A tyrosine on a short helix marks the site studied here, a surface of helices and loops on a bacterial DUF2835 family protein, or possibly one domain of it. The binder is a nanobody. All structures and effects on binding are computed, not measured, and may be mistaken.

The target sequence is: MKEFEFSLKIKPDAWLEYYRSPQSTVVATTVHGKRVRFSARHLVPHVTRDGILGTFVLTIDYNNDFVSLMRKR

The nanobody starts as: QVQLVESGGGLVQTGGSLRLSCAASGRTSSIYIMGWFRQAPGKEREFVSSILLKVGYTFYANSVKGRFTISRDNAKNTVYLQMNSLKAEDTAVYYCAAETLGGSWYYDESSYSYWGQGTQVTVSS

Folding the sequences together gives this model.
């Protein structure tokens, strides 16, 4: 399992634009400066009225397939 | 586990209205999206409408925009589909769907793990 930690600050309108666009992806920069790309669909469980705000950990398997996206803080 | 039960289907004339309900039970606090899909005889199941339960954002298929309204009652763990200006092409079995884990695209039936049994809506001229 590989883990990537990053912060997101996506306003509500920006998040809705991602989500309404089929197959859209999000690019995040990890705390170590690495860029990761994942499907915007994985942000849906974390949306609030303030959009997507917080620190998250993306977990992928050996094949780089999505495992989880969890809020850290 | 989540269980979904649809109700409110029936026979209605063109131009008429009908309100569908979908009651969720089980681990309902983990549901973040609920939606409606429909399947007409001989056709594939298609997206109708969905709602993000926490924030209340709604989504509609183009064919129903302006005529159908999805709403929620979080206290009752229930979503509703108000169907107005009904047309013959709205005749279908309507299914409620929900998701609790992973990400979902609101329009994609494969994104939903929990499904109701369906309720028949028949629109006659």
């Amino acid at each position: 399992m590989k883990e990537f930690e990053f912060s997101l600050k996506i306003k509500p309108d920006a998040w809705l634009e991602y989500y309404r666009s089929p197959q859209s992806t999000v690019v995040a920069t990890t705390v170590h400066g690495k860029r990761v790309r994942f499907s915007a669909r994985h942000l849906v469980p974390h949306v609030t009225r303030d959009g997507i705000l917080g620190t998250f950990v993306l977990t992928i398997d050996y094949n780089n397939d999505f495992v989880s996206l969890m809020r850290k803080r | 586990q989540v269980q979904l039960v649809e109700s409110g289907g029936g026979l209605v004339q063109t131009g008429g209205s009908l309100r569908l309900s979908c009651a969720a039970s089980g681990r309902t606090s983990s549901i973040y999206i609920m939606g409606w899909f429909r399947q007409a005889p001989g056709k594939e199941r298609e997206f109708v409408s969905s709602i993000l339960l926490k924030v209340g954002y709604t989504f509609y298929a183009n064919s129903v925009k302006g005529r159908f309204t999805i709403s929620r009652d979080n206290a009752k763990n229930t979503v509703y589909l108000q169907m107005n200006s009904l047309k013959a092409e709205d005749t279908a079995v309507y299914y409620c769907a929900a998701e609790t884990l992973g990400g979902s695209w609101y329009y994609d039936e494969s994104s939903y793990s929990y499904w109701g049994q369906g309720t028949q809506v028949t629109v006659s001229s």

Numbering is sequential along each chain, not by an antibody scheme. That tyrosine is the target's Tyr19, and the binder initially meets it with CDR2 and CDR3. Nearby, the target offers hydrophobic Trp15, Val44 and Pro45, and positively charged Arg41 and Arg49. Every substitution is in the binder, and each variant is compared with the parent sequence, the best design so far, which is replaced only when a variant improves on it.

The binder's Leu52, in CDR2, packs against the target's Trp15 and Val44, while Gly102, in CDR3, just grazes Pro45. Would the L52I and G102H variant bind less well than the parent sequence? Yes, far less well, according to the prediction. No reliable bound arrangement emerges. Isoleucine branches closer to the backbone than leucine, and histidine adds a ring where there was no side chain, so either could disturb the fit.

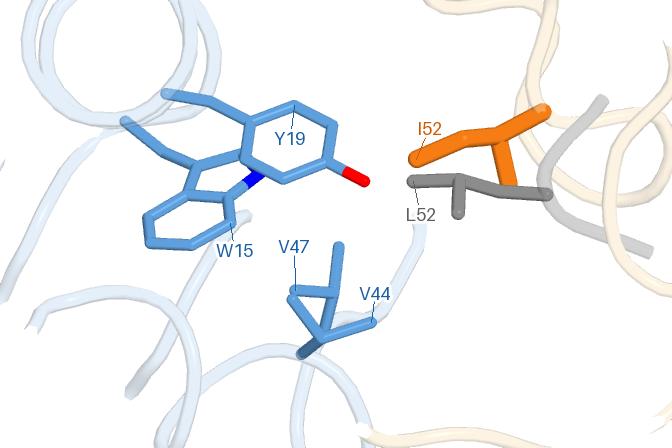
L52I beside the target's Trp15, Tyr19, Val44 and Val47, with the old side chain gray, the new one orange and target residues blue. In every panel, a dashed line is a polar contact in that particular model; only those that persist from model to model count as bonds in the text.

Tyr32, in CDR1, rests on the target's Val44 and Pro45, and Phe59, in CDR2, on Leu16, Tyr19 and Arg20. Do Y32F and F59Y weaken the interaction? Yes, the modelled interaction weakens greatly, and the binder's placement becomes uncertain. One ring loses a hydroxyl and the other gains one. Burying a new polar group at 59 could be costly, but the two effects cannot be separated.

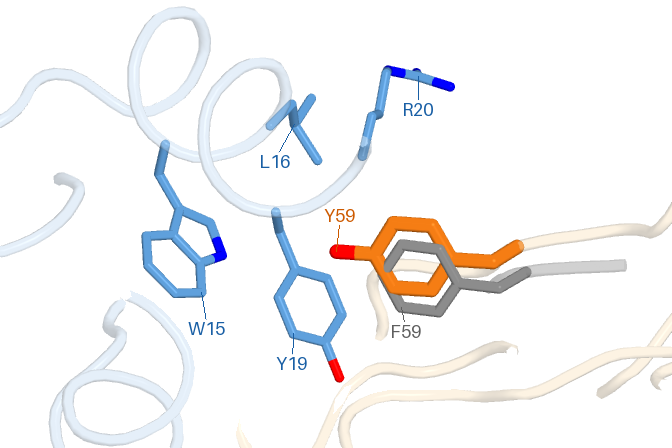
F59Y with the target's Trp15, Leu16, Tyr19 and Arg20.

Val55, in CDR2, lies against the target's loop of Val47, Thr48 and Arg49. In CDR3, Gly102 skims Pro45, and Tyr106 packs on Tyr19 and hydrogen-bonds to it through the backbone. Weaker or stronger: the binder with V55A, G102E and Y106L? Much weaker, by prediction, with no dependable pose. Alanine and leucine both offer less surface than the residues they replace, and glutamate may put a charge too near a nonpolar patch.

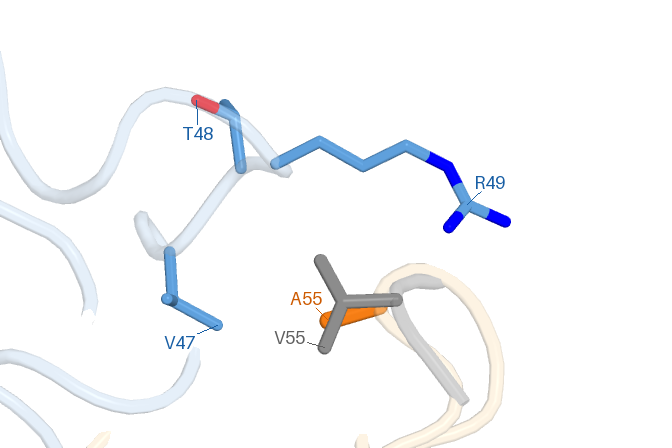
V55A, laid onto the parent's pose, with the target's Val47, Thr48 and Arg49.

Ile33, in CDR1, only brushes the target's Tyr19, and Val55 sits on the loop from Val47 to Arg49. Which direction does affinity move with I33Y and V55L? Predicted affinity moves sharply downward, and the complex has no convincing geometry. Both side chains grow, so crowding at either position is plausible.

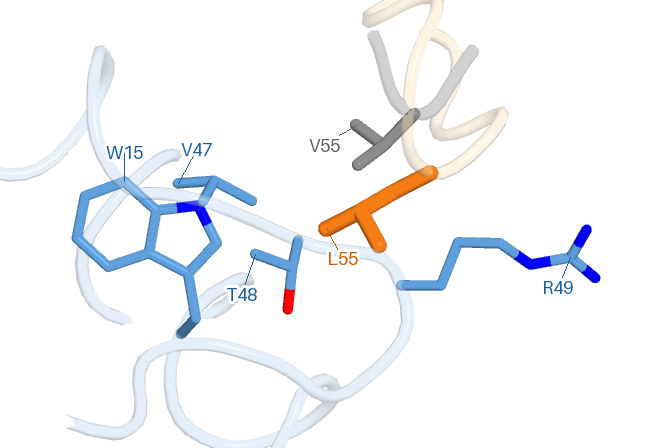
V55L with the target's Trp15, Val47, Thr48 and Arg49.

Tyr32 covers the target's Val44 and Pro45, while Ser104, in CDR3, makes backbone hydrogen bonds with Tyr19 and Arg41. Would you expect Y32L and S104G to loosen the hold? No, they are predicted to tighten it, and this variant becomes the parent sequence.

Leu32 keeps the same hydrophobic partners. Gly104 makes only light contact, but the binder's Gly103 now bonds backbone to backbone with Arg41, while its Ser111 loses a hydrogen bond to that arginine. Glycine's flexibility may let CDR3 settle more comfortably, though leucine could equally account for the gain.

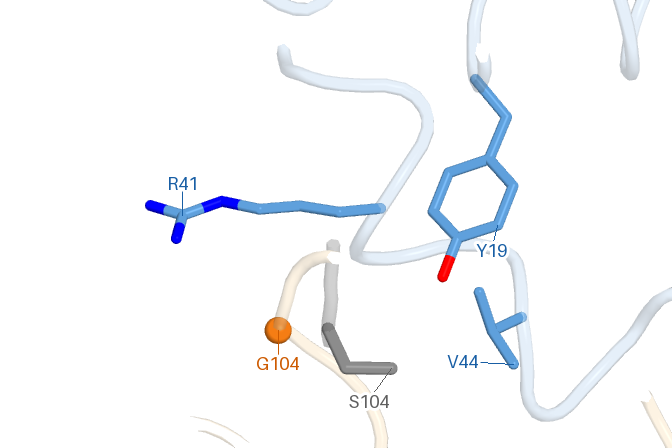
S104G with the target's Tyr19, Arg41 and Val44.

Asp108, in CDR3, has no lasting contact with the target. Would D108E likely compromise the hold? Unlikely, as the computed hold becomes much tighter, and Glu108 is carried forward.

The longer side chain keeps its negative charge and only just reaches the target's Gln23. The binder's Trp105 moves from Pro22 to Gln23, and its framework Arg72 no longer sits close to the like-charged Arg49. Relief of that repulsion may help, but the contacts hardly explain so large a gain.

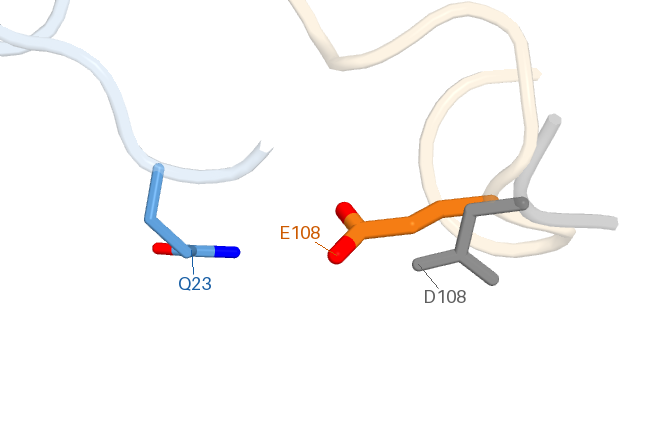
D108E with the target's Gln23.

In this parent, Leu32 packs on the target's Pro45, the backbone of Gly104 hydrogen-bonds to Tyr19, and Glu99, in CDR3, has no steady partner. Would the L32A, E99M and G104S variant bind less well? Yes, it is predicted to bind far less well. Ala32 leaves Pro45 and scarcely meets Val44, Met99 grazes Tyr19, and Ser104 keeps the backbone bond. Lost packing at 32 is a reasonable suspect, though not an isolated one.

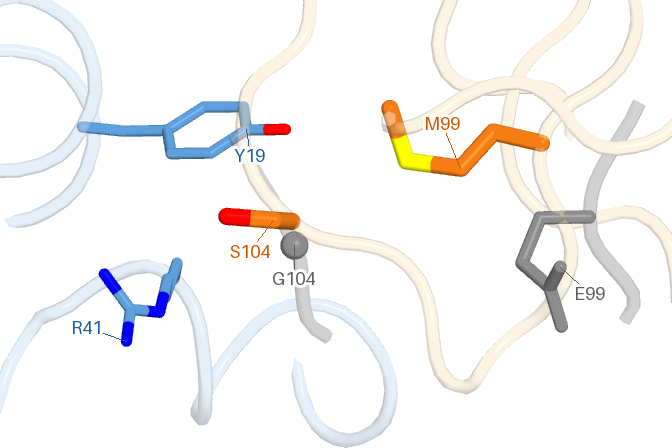
G104S and E99M with the target's Tyr19 and Arg41.

Leu52 now packs against the target's Trp15. Does L52F weaken the interaction? Yes, it weakens the predicted interaction severely. Phe52 actually touches more of the target, adding Tyr19 and Val44, so the contacts do not explain the loss. The rigid ring may fit awkwardly, and extra contact need not mean a better design.

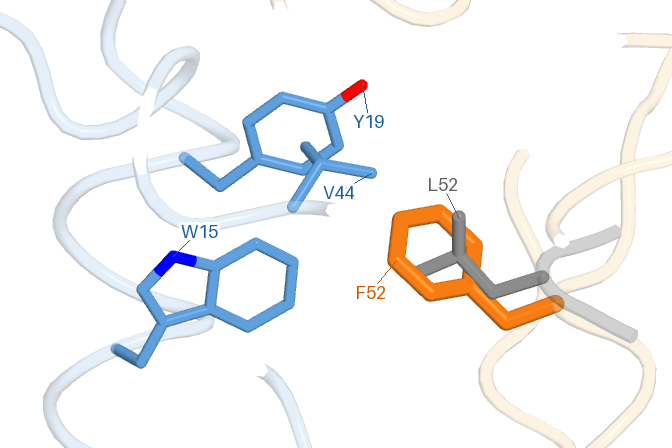
L52F with the target's Trp15, Tyr19 and Val44.

Glu99 stays clear of the target, whereas Tyr106 holds Tyr19 by packing and a backbone hydrogen bond. Weaker or stronger: the binder with E99M and Y106P? Far weaker, in the model.

Met99 finds no partner, and Pro106 still packs on Tyr19 but without the bond. Proline has no backbone NH to donate and restricts the loop's shape. The binder's Gly104 exchanges its bond to Tyr19 for one to Arg41, and Thr58 and Phe59 let go of Arg20. These losses may outweigh the new contacts.

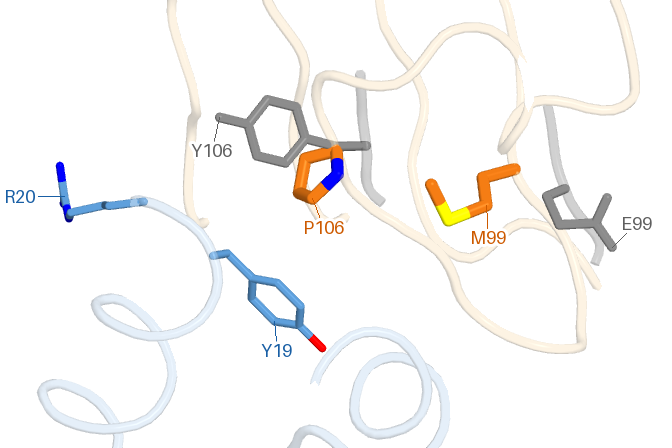
Y106P and E99M with the target's Tyr19 and Arg20.

Leu52 leans on the target's Trp15. Which direction does affinity move with L52V? The computed affinity falls a long way. Val52 makes only glancing contact with Trp15 and Val47, which suggests that, in this pose, the shorter side chain leaves a gap.

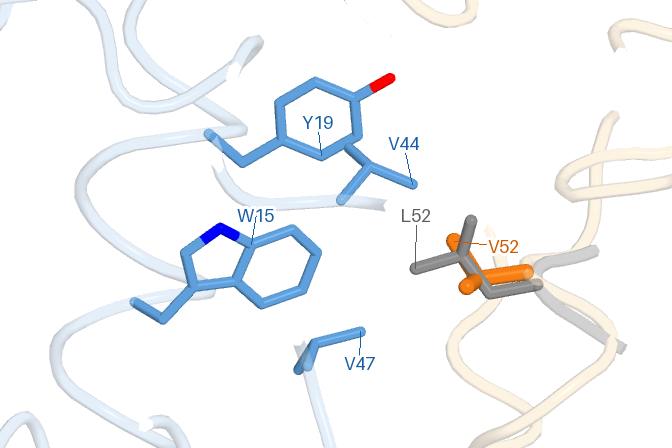
L52V with the target's Trp15, Tyr19, Val44 and Val47.

Lys54, in CDR2, makes no regular contact. Gly103 lightly touches the target's Arg41, His42, Val44 and Pro45, and Gly104 bonds to Tyr19. Would you expect K54Q, G103H and G104E to loosen the hold? Yes, the prediction is a much looser hold.

Gln54 brushes Arg49, and His103 packs on His42 and makes a backbone bond to Arg41. Glu104, however, loses the Tyr19 bond and forms no salt bridge with Arg41, while the binder's Arg72 is again near Arg49. Replacing both glycines may deny the loop a shape it needs.

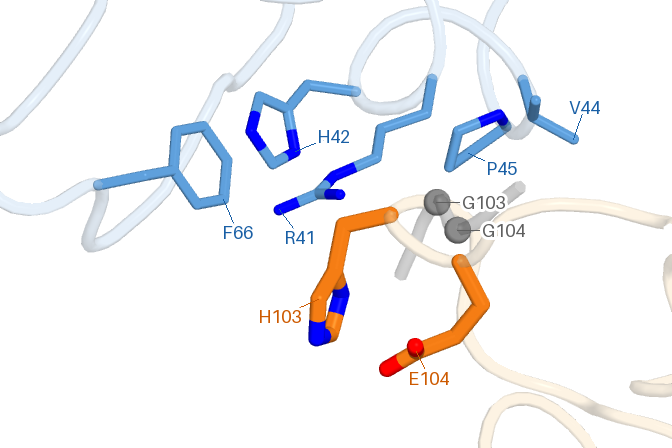
G103H and G104E with the target's Arg41, His42, Val44, Pro45 and Phe66.

Thr58, in CDR2, makes a backbone hydrogen bond to the target's Arg20. Phe59 covers Leu16, Tyr19 and Arg20, and Tyr107, in CDR3, rests on Pro22. Would T58V, F59Y and Y107L likely compromise the hold? Yes, the modelled hold suffers badly, and no trustworthy pose remains. F59Y has now appeared in two poor variants, hinting that a hydroxyl is unwelcome there, but it never appears alone.

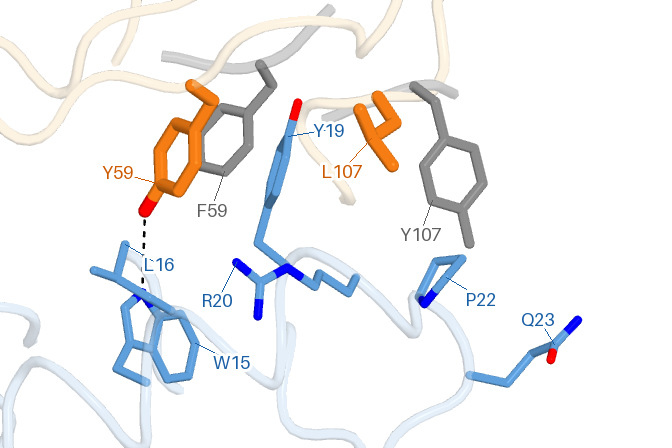
F59Y and Y107L with the target's Trp15, Leu16, Tyr19, Arg20, Pro22 and Gln23.

Val55 packs along the target's Val47, Thr48 and Arg49. Would the V55S variant bind less well than the parent sequence? Yes, predicted binding is far poorer, with no settled placement. This substitution stands alone, so the loss belongs to position 55. Serine probably lacks the branched, nonpolar bulk that fits against this loop.

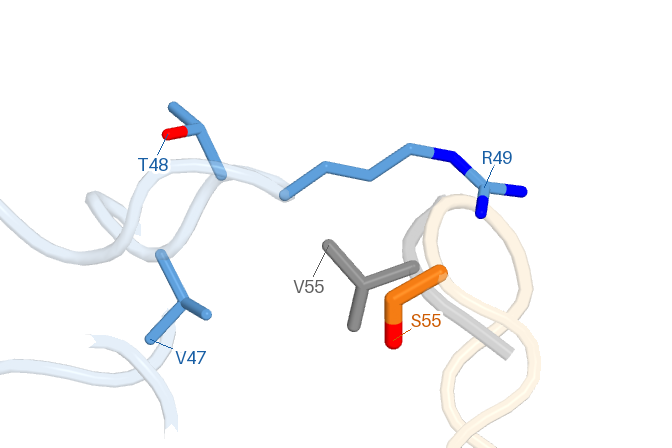
V55S, laid onto the parent's pose, with the target's Val47, Thr48 and Arg49.

Val55 sits on that same target loop, Gly103 skirts Arg41 and its neighbours, and Tyr106 holds Tyr19. Do V55Y, G103S and Y106N weaken the interaction? Yes, the computed interaction is much weaker, and the binder cannot be placed with confidence. Tyrosine may be too large at 55, serine may constrain CDR3, and asparagine offers Tyr19 little nonpolar surface.

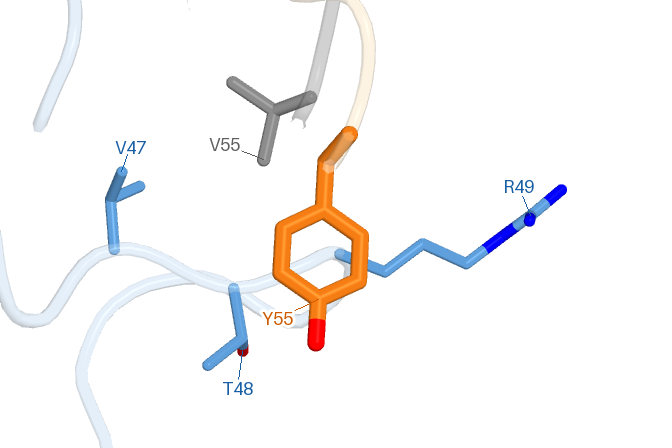
V55Y with the target's Val47, Thr48 and Arg49.

Gly103 lies lightly against the target's Arg41, His42, Val44 and Pro45, Gly104 bonds to Tyr19, and Tyr107 packs on Pro22. Weaker or stronger: the binder with G103W, G104E and Y107M? Far weaker is the prediction, and no credible complex forms. Large side chains probably do not suit a stretch that approaches the target with its backbone, although losing the ring at 107 may contribute.

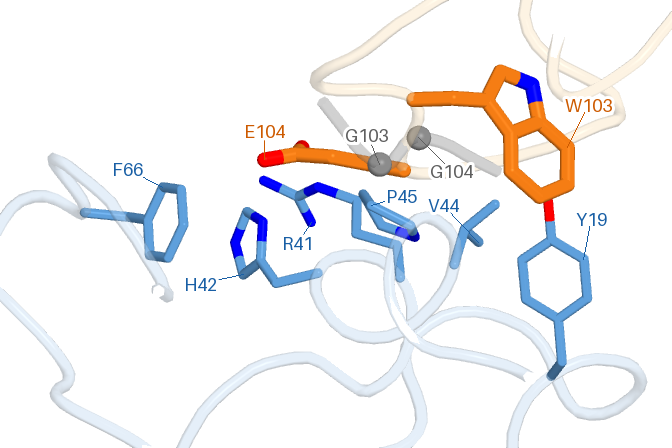
G103W and G104E, laid onto the parent's pose, with the target's Tyr19, Arg41, His42, Val44, Pro45 and Phe66.

Leu52 meets the target's Trp15, Val55 the loop from Val47 to Arg49, and Tyr106 the ring of Tyr19. Which direction does affinity move with L52V, V55T and Y106P? Upward, by prediction, and all three substitutions enter the parent sequence.

The binder shifts on the target. Val52 now packs on Val44 and Pro45, and Pro106 on Tyr19 and Val44. Thr55 lies against His46, Val47 and Thr48 and hydrogen-bonds to the backbone of Val47. The binder's Tyr57 leaves Trp15 and Leu16 for that loop, and Thr58 releases Arg20.

Threonine combines valine's branched shape with a hydroxyl, which may explain why it serves where serine did not. L52V fared badly alone, as did Y106P with E99M, so their value seems to depend on the new pose. No single substitution can take the credit.

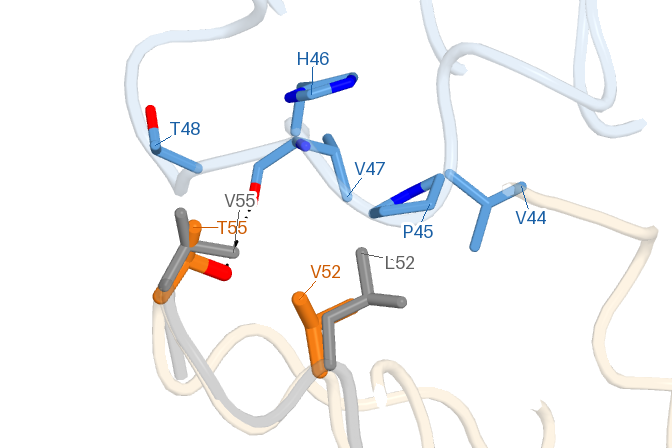
V55T and L52V with the target's Val44, Pro45, His46, Val47 and Thr48, the previous parent laid onto the new pose.

Phe59 now packs on the target's Trp15, Tyr19 and Val44. Trp105 nestles among those residues and Tyr18, Pro22, Ala40 and Arg41, hydrogen-bonding to the backbone of Pro22. Would you expect F59L and W105F to loosen the hold? Yes, the predicted hold loosens greatly, leaving no clear pose. Both replacements are smaller, and phenylalanine lacks tryptophan's ring NH, so packing and a hydrogen bond are probably lost together.

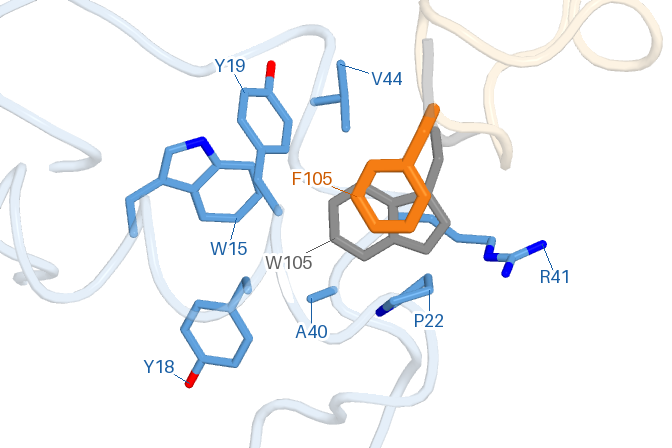
W105F with the target's Trp15, Tyr18, Tyr19, Pro22, Ala40, Arg41 and Val44.

Thr55 bonds to the target's Val47, the backbone of Gly103 bonds to His42, and Pro106 packs on Tyr19 and Val44. Would T55K, G103T and P106T likely compromise the hold? Yes, they are expected to compromise it severely, and the binder's position becomes unreliable. Lysine would replace a compact fit with a long, positive side chain near Arg49, while the two threonines could reshape CDR3.

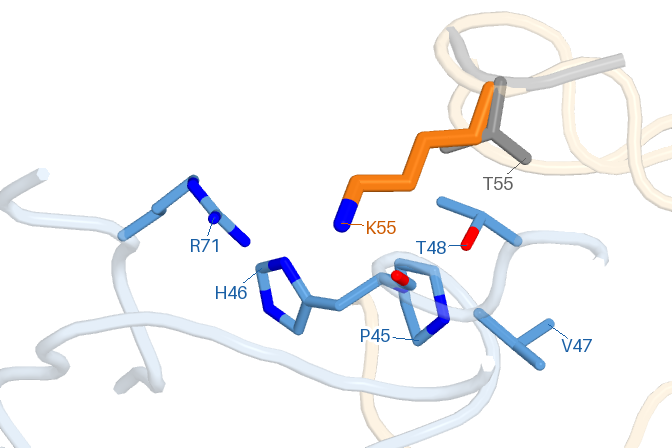
T55K, laid onto the parent's pose, with the target's Pro45, His46, Val47, Thr48 and Arg71.

The best design overall carries Y32L, L52V, V55T, S104G, Y106P and D108E. It is predicted to bind far better than the starting nanobody, with a confidently modelled interface.

Its sequence is: QVQLVESGGGLVQTGGSLRLSCAASGRTSSILIMGWFRQAPGKEREFVSSIVLKTGYTFYANSVKGRFTISRDNAKNTVYLQMNSLKAEDTAVYYCAAETLGGGWPYEESSYSYWGQGTQVTVSS

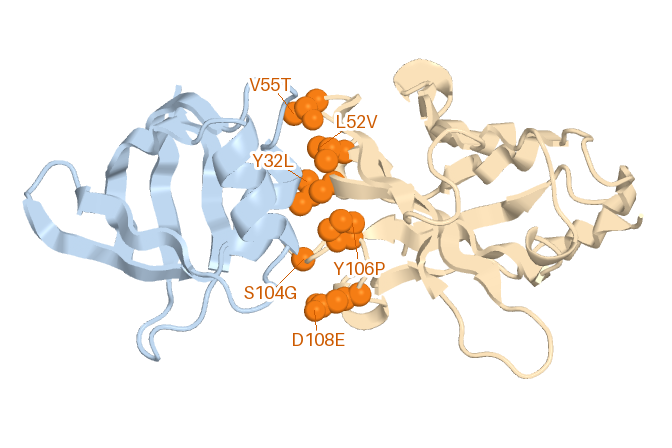
The final complex, with the target pale blue, the binder pale orange and side chains that differ from the start shown as orange spheres.

The predictions favor a binder that covers the target's Trp15, Tyr19 and Val44 with aromatic rings: tryptophan at 105, which also bonds to the backbone of Pro22, and phenylalanine at 59. Pro106 and Tyr107 add packing on Tyr19. Around Val44 and Pro45, the favored side chains are aliphatic, as in the binder's Leu32, Ile33 and Val52. The target's loop from Val47 to Arg49 suits a small branched residue at 55, threonine in the final pose, with Tyr57 alongside. Glycines at 102 to 104 let the backbone hydrogen-bond to the target's Arg41 and His42, and glutamate is preferred to aspartate at 108 despite little direct contact.

The predictions argue against serine or a large side chain at 55, bulk in the glycine stretch, smaller residues at 59 and 105, and perhaps bringing the binder's Arg72 near the target's Arg49. Most of these warnings rest on combined substitutions and remain tentative. Positions 52, 55 and 106 are best chosen together, since a residue that is disfavored in one pose can suit another.